Changes to a minibinder against lysozyme

The target is lysozyme, with the sequence: MKKIIKKINQNLDFYKIFKPQLSPKKMLELGVFGGSYFGTNIKEFPKSWFENAKISKSFDVNVNRFRTKAGLSREHWIEKGWIFKEDPLGWFQWYCRFYNGRRIAHIDEIQIKRWKNFRRHVTAIEKNCEKGDLGCRRRQRQAILQWAYNPFI

The starting binder is: NEDMEEVLKLLLDFLKVYLEQFNFEDDEDSEFYEKLKDVAENPDGYSDEELAEIFGRLLKFMKERLGKSIFVEDFEILYKLYKELVEESQ

Predicted structure:
């Protein structure tokens, strides 16, 4: 009993760190990744996520909520060895699968740490922008949106 | 007893994580969602037998939505332990 409880508690403590502020559905509705993140391969996820999603055949910067490109390319992530074979499209694919209940402890740990570290961009917006000035740091706001942080700070 | 209180605390922590991390927009049973929220906020308002029944229903709900995962497996282990402890206390 004690050994099992301790392990369960350690797993749970780790997952408590991850507090995404936006669901995949809400991110898709707001406009992320130029509307073409999954391409045509959306059958893996609930249809309801895509009812009001901003979608495009190819990357369209005007689909993005802040009308700007954000983040490093997928090719750059592949070159650095940051892409897991389990989620070849990147962090958002992992987040969608995690949100749907998939748990792969060693991958989840790394992806949650990446999310946590990305919060420095939220802090930068808070320090350098007046509250409600959504024109301030639009590229950073688009970036944090694509990492499931609230960009309307 | 001490073991039951420890297991119950963890079950309640799992409930809070579940409620925080999973969007109930696709949830067709809003009455159960409201009951889960009340359990998380006021567990002392329920008997151990009521909590065991509610956690059992939640486990079934998690399996249907999430399938097999370490999160659901850990919750199931805790649920079975809690159910045994409640039965032993009778």
């Amino acid at each position: 009993m004690k050994k099992i409880i301790k392990k369960i508690n350690q797993n749970l403590d780790f997952y408590k760190i991850f507090k995404p502020q936006l669901s995949p559905k809400k991110m898709l509705e707001l406009g992320v990744f130029g509307g073409s993140y999954f391409g045509t391969n959306i059958k893996e996820f609930p249809k309801s996520w895509f009812e009001n999603a901003k979608i495009s055949k190819s990357f369209d910067v005007n689909v993005n909520r802040f009308r700007t490109k954000a983040g490093l390319s997928r090719e750059h992530w592949i070159e650095k060895g940051w892409i897991f074979k389990e989620d070849p499209l990147g962090w958002f694919q992992w987040y969608c699968r995690f949100y749907n209940g998939r748990r792969i402890a060693h991958i989840d740990e790394i992806q949650i740490k990446r999310w946590k570290n990305f919060r420095r961009h939220v802090t930068a917006i808070e320090k350098n922008c007046e509250k409600g000035d959504l024109g301030c740091r639009r590229r950073q706001r688009q970036a944090i949106l694509q990492w499931a942080y609230n960009p309307f700070i | 007893n001490e073991d039951m209180e420890e297991v119950l605390k963890l079950l309640l922590d799992f409930l809070k994580v579940y409620l925080e991390q999973f969007n109930f927009e696709d949830d067709e049973d809003s009455e159960f969602y409201e009951k889960l929220k009340d359990v998380a906020e006021n567990p002392d308002g329920y008997s151990d037998e009521e909590l065991a029944e509610i956690f059992g229903r939640l486990l079934k709900f998690m399996k249907e939505r999430l399938g097999k995962s370490i999160f659901v497996e850990d919750f199931e282990i805790l649920y079975k332990l809690y159910k045994e402890l409640v039965e032993e206390s009778q």

All structures and outcomes here are computed, and none has been measured in an experiment.

The first variant changes the binder's L to V at position 10, E to D at position 20 and L to M at position 66. In helix 1, L10 rests against target I5 and N9 and E20 grazes target K19, while L66 in helix 3 lies on target G101. The variant ranks higher and becomes the running best. V10 keeps only N9, D20 stays marginal, M66 extends to target R103, and binder F71 gains target L12. Methionine's flexible reach may suit that target loop, but no single change can take the credit.

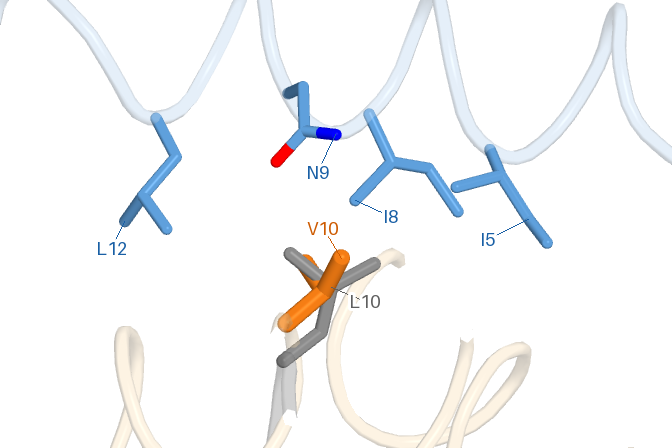
L to V at position 10 beside target I5, I8, N9 and L12, with the old side chain gray, the new one orange and target residues blue. The close-ups each come from a single predicted structure, whose polar contacts are dashed; the description keeps to bonds found in a majority of the models.

Next comes F to Y at position 14, a helix 1 site against target I8 and L12. The calculation disfavors it. Y14 keeps both partners and binder D20 gains a salt bridge to target K19, but binder F71 trades target L12 for Y15 and R103. The added hydroxyl may disturb the hydrophobic packing in this setting.

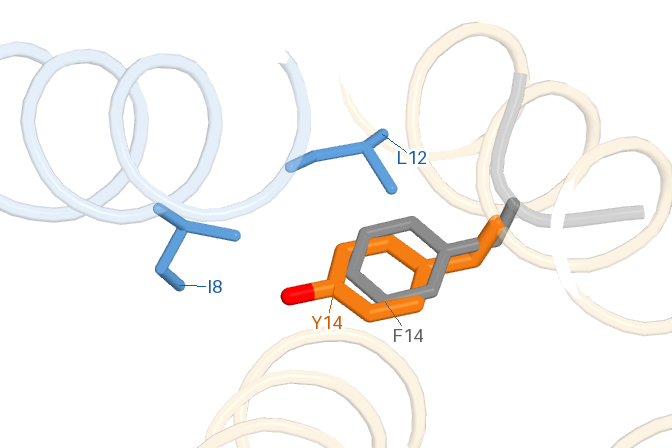
F to Y at position 14, with target I8 and L12.

A variant changes Q to N at position 21. The glutamine, in a binder loop, hydrogen-bonds to target R103 and the backbone of Y15 and F18, and leans on F98. The ranking is about unchanged, and the running best stays. The shorter amide retains the F18 bond and F98 contact, which apparently suffice here.

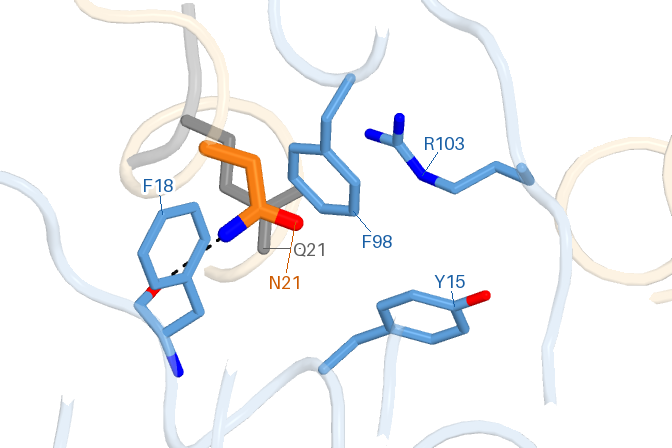
Q to N at position 21, with target Y15, F18, F98 and R103.

The following variant combines E to P at position 6, V to A at position 17 and M to I at position 66. E6 touches target I5, V17 sits on target L12, Y15 and K16, and M66 meets target G101 and R103. It ranks far lower, with no reliable placement on the target. Proline may disrupt helix 1, alanine offers less hydrophobic surface and isoleucine has less reach, but their effects cannot be separated.

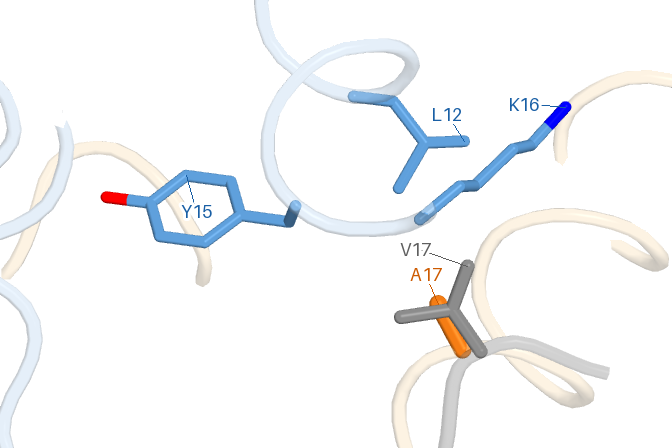
V to A at position 17, with target L12, Y15 and K16.

Another changes E to R at position 25, I to L at position 77 and L to Y at position 78. Loop residue E25 has no consistent partner, while I77 and L78 in helix 4 both contact target I8. Binding is predicted to weaken greatly, and the binder's position becomes uncertain. Tyrosine could crowd I8, or arginine could be repelled by this lysine-rich target.

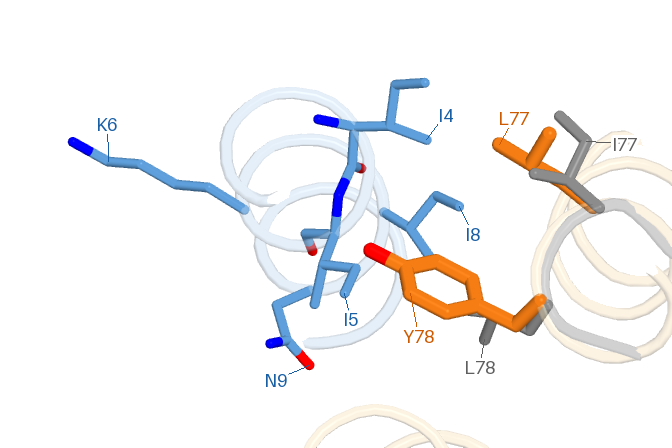
L to Y at position 78 and I to L at position 77, laid onto the earlier pose, with target I4, I5, K6, I8 and N9.

Q to N at position 21 is now paired with D to S at position 29. Q21 bonds to target Y15, F18 and R103 and touches F98; loop residue D29 has no lasting target contact. The modelled interface deteriorates. N21 keeps only the F18 backbone bond, and S29 gains no partner. Since N21 alone is neutral, the serine may act indirectly through the loop.

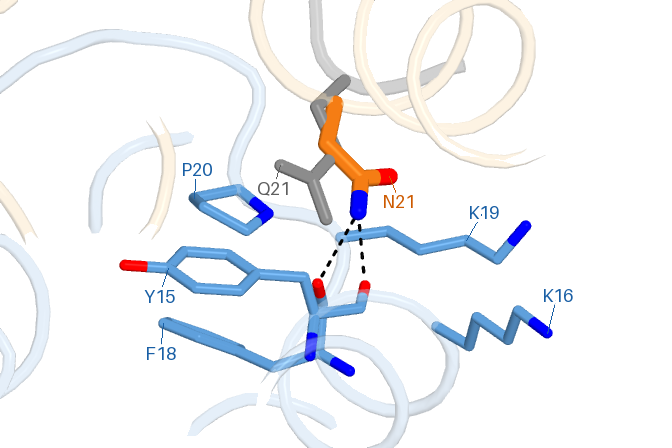
Q to N at position 21, with the old binder laid onto the new pose, near target Y15, K16, F18, K19 and P20.

The next changes are E to S at position 49, R to H at position 65 and I to T at position 70. In helix 3, E49 has no regular partner and R65 brushes target Y99, N100 and G101; I70 in helix 4 just reaches target N11. The calculation strongly disfavors the set and finds no dependable binding arrangement. Such faint original contacts do not explain the loss.

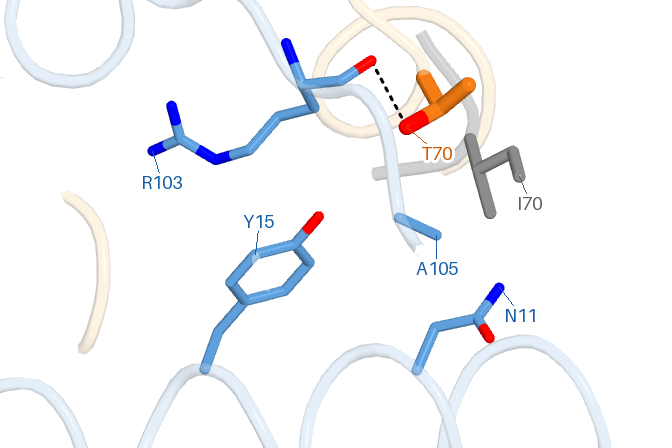
I to T at position 70, with target N11, Y15, R103 and A105.

L to K at position 8 is tried with Q to N at position 21. Binder L8, in helix 1, makes no sustained target contact, whereas Q21 bonds to target Y15, F18 and R103. The variant falls far below the running best. K8 gains no partner, and N21 holds F18 and F98 as it does alone. This points to the lysine, which may upset the binder's own packing.

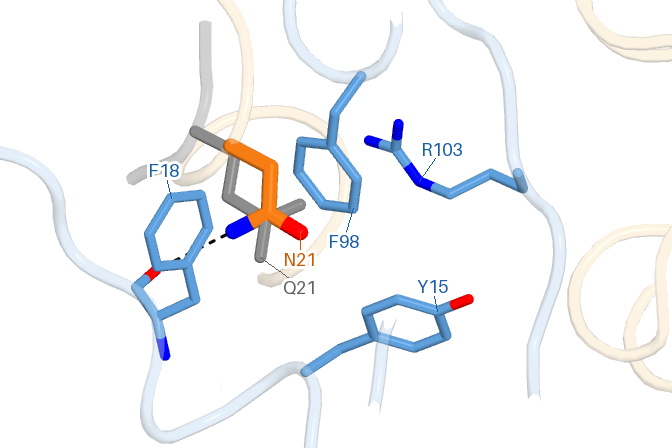
Q to N at position 21, with target Y15, F18, F98 and R103.

A variant joins F to Y at position 14, on target I8 and L12, with Q to N at position 21, which bonds to target Y15, F18 and R103. Predicted binding weakens sharply. Y14 keeps its partners, but N21 lacks the Y15 and R103 bonds and binder F71 leaves target L12. Losses at neighboring sites may compound each other.

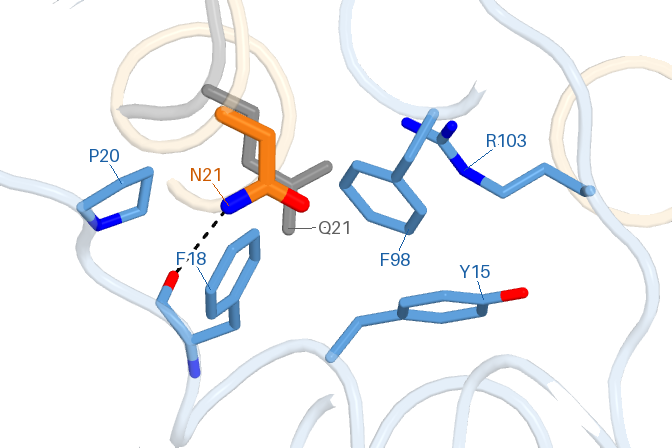
Q to N at position 21, with target Y15, F18, P20, F98 and R103.

Then come L to V at position 15 and F to Y at position 22. Binder L15 in helix 1 has no steady partner, and loop residue F22 rests on target Y99. The modelled interface improves greatly, making this the running best. Y22 still meets Y99 and adds hydrogen bonds to target R103 and the backbone of F98 and Y99. Binder V7 gains target I5, V10 loses target N9, and V15 makes no stable contact. A hydroxyl plausibly suits this polar patch, though the valine may contribute from within the fold.

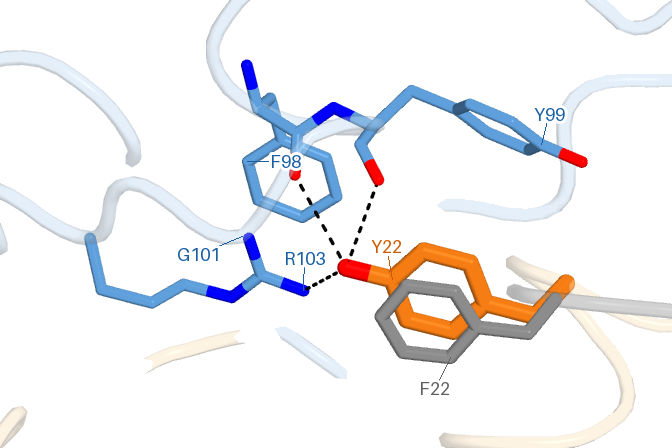
F to Y at position 22, with target F98, Y99, G101 and R103.

The next variant has D to E at position 26 and I to T at position 77. Loop residue D26 hydrogen-bonds to target S23 and touches K25, and I77 lies on target I8. It ranks much lower. E26 keeps S23 but loses K25, and T77 still meets I8. Binder V10 regains target N9, while Y22 loses its bonds to target F98 and R103. The longer acid may displace the loop, though threonine could share the cost.

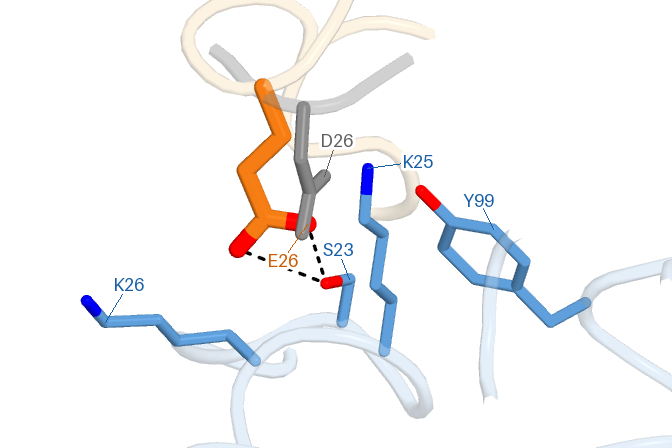
D to E at position 26, with target S23, K25, K26 and Y99.

D to L at position 20 comes with D to H at position 27. D20 lies against target K19, and loop residue D27 hydrogen-bonds to target Y99. The pair is heavily disfavored by the calculation. L20 still touches K19, but H27 has no stable partner, binder Q21 loses target F18 and binder V7 loses target I5. Removing acids beside a positively charged surface probably costs attraction as well as the Y99 bond.

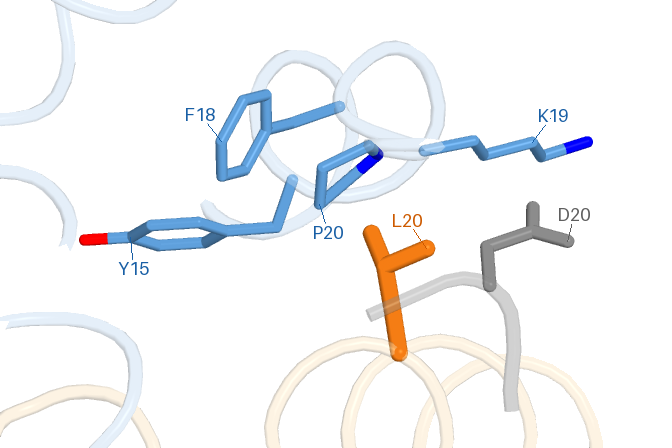
D to L at position 20, with target Y15, F18, K19 and P20.

Q to N at position 21 is tested alone on the present running best, where Q21 bonds to target Y15, F18 and R103 and lies against F18 and F98. This time it ranks lower. N21 keeps only the F18 bond and F98 contact. Binder Y22 gains target G101 but loses its F98 bond, and binder V7 and D20 lose their partners while V10 and N23 gain some. The shorter amide seems to fit this version of the loop less well.

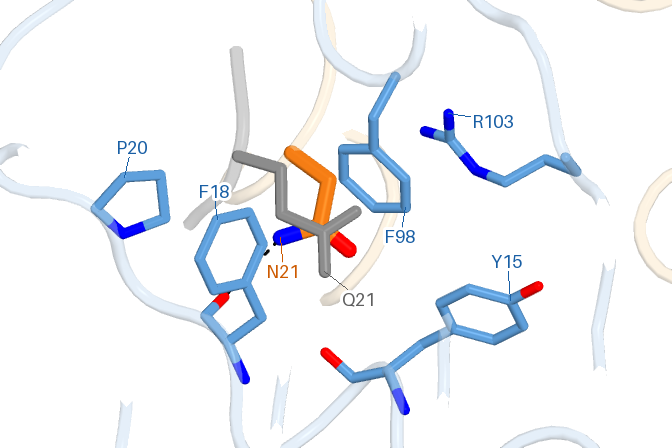
Q to N at position 21, with target Y15, F18, P20, F98 and R103.

A variant changes Y to M at position 18, a helix 1 site with no consistent target contact. The change is predicted to strengthen binding and joins the running best. M18 has no target partner either. However, binder Y22 exchanges its backbone bonds to target F98 and Y99 for packing on N100 and G101, binder N23 forms a backbone-to-backbone bond with target Y99, and D20 loses target K19. Internal repacking may let the loop settle differently.

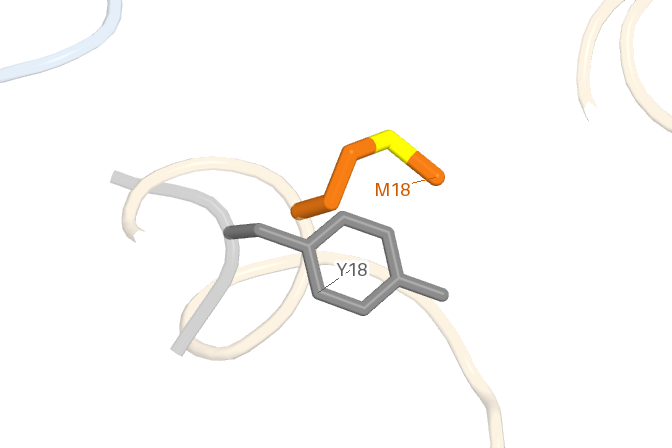
Y to M at position 18, with no target residue near enough to draw.

Next is I to T at position 77 alone, where the isoleucine contacts target I8. The calculation has no clear preference, so isoleucine stays. T77 touches target I4 and I8, suggesting that a smaller branched side chain is enough. That casts suspicion on E26 in the earlier pairing, although the background has since changed.

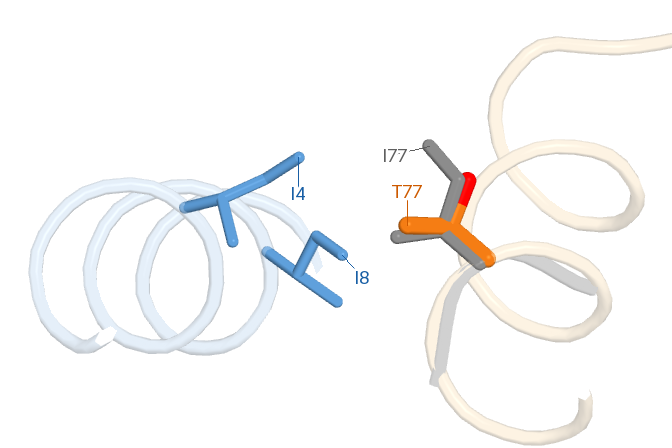
I to T at position 77, with target I4 and I8.

I to Q at position 70 replaces a residue that only skims target N11 and A105. The ranking holds about level, and the change is not kept. Q70 still brushes N11, consistent with a peripheral site that tolerates a polar group.

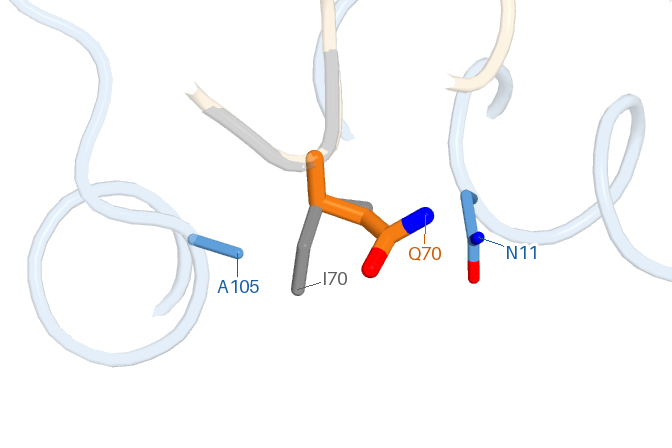
I to Q at position 70, with target N11 and A105.

N to V at position 23 is combined with M to D at position 66. Loop residue N23 lies on target Y99, shares a backbone bond with it and hydrogen-bonds to N100; M66 covers target G101 and R103. The modelled interface deteriorates severely. The binder shifts, and neither new residue holds a partner. Contacts appear at target Y15 and Y99, but binder D13 loses its salt bridge to target K16 and Q21 its F18 bond. Valine lacks the amide and aspartate the nonpolar reach, so either could release the target loop.

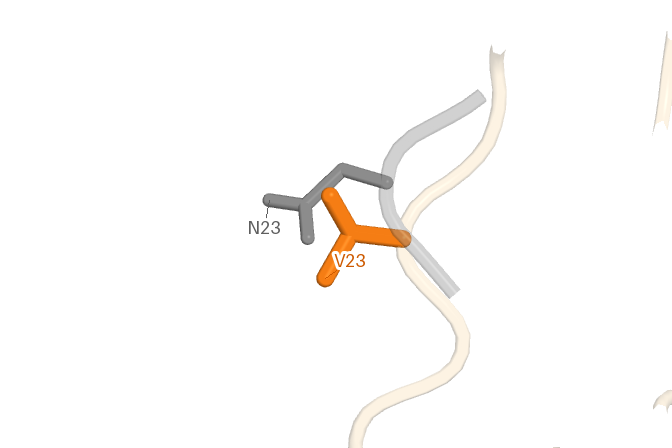
N to V at position 23, with the old binder laid onto the new pose and no target residue near enough to draw.

A variant brings together F to Y at position 14, Q to N at position 21 and D to S at position 29. F14 touches target I8 and L12, Q21 bonds to the backbone of target Y15 and F18 and lies on F18 and F98, and D29 has no steady partner. It ranks higher and becomes the running best. Y14 keeps only L12, and S29 finds no partner. N21 retains all the glutamine's contacts, adding target P20 and a bond to R103. Binder D20 regains target K19, E25 trades its salt bridge with target K25 for packing there and a bond to S23, and D26 leaves target P46 and S48. All these changes appeared in disfavored variants, so the gain likely depends on their combination and on the intervening changes at positions 15, 18 and 22.

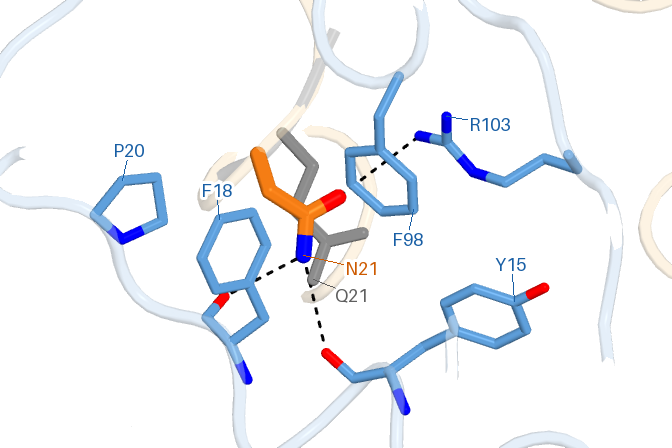
Q to N at position 21, with target Y15, F18, P20, F98 and R103.

This last variant is the best overall, ranking far above the start with a confidently predicted interface. Its sequence is: NEDMEEVLKVLLDYVKVMLDNYNFEDDESSEFYEKLKDVAENPDGYSDEELAEIFGRLLKFMKERMGKSIFVEDFEILYKLYKELVEESQ

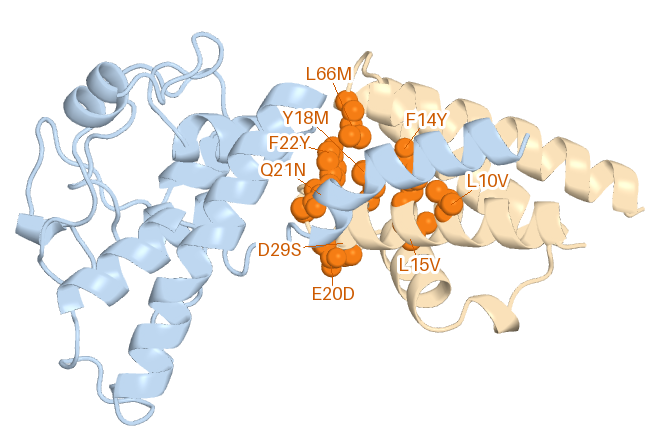
The final complex, with the target pale blue, the binder pale orange and side chains that differ from the start as orange spheres.

Against this target, the predictions favor largely nonpolar cover for the helix bearing I5, I8, L12 and Y15, supplied by binder V7, Y14, V17, F71, I77, L78 and L81. Polar residues flank it: binder D13 pairs with target K16, D74 bonds to target N11, and D20 lies by target K19.

At the target's loops, the predictions favor an amide at binder position 21 reaching the Y15 and F18 backbone, tyrosine at 22 by N100 and G101, asparagine at 23 against Y99, and methionine at 66 over G101 and R103. Much of this support comes from combined changes. The choice of Q or N at 21, and of F or Y at 14, depends on the surrounding sequence, and position 18 matters without touching the target.

Binder position 70 tolerates glutamine and 77 tolerates threonine. The calculation disfavors variants that remove the acids at 20 and 27, lengthen D26, put proline or an inward-facing charge into helix 1, enlarge L78, or replace N23 and M66 together, though none of these changes is tested alone.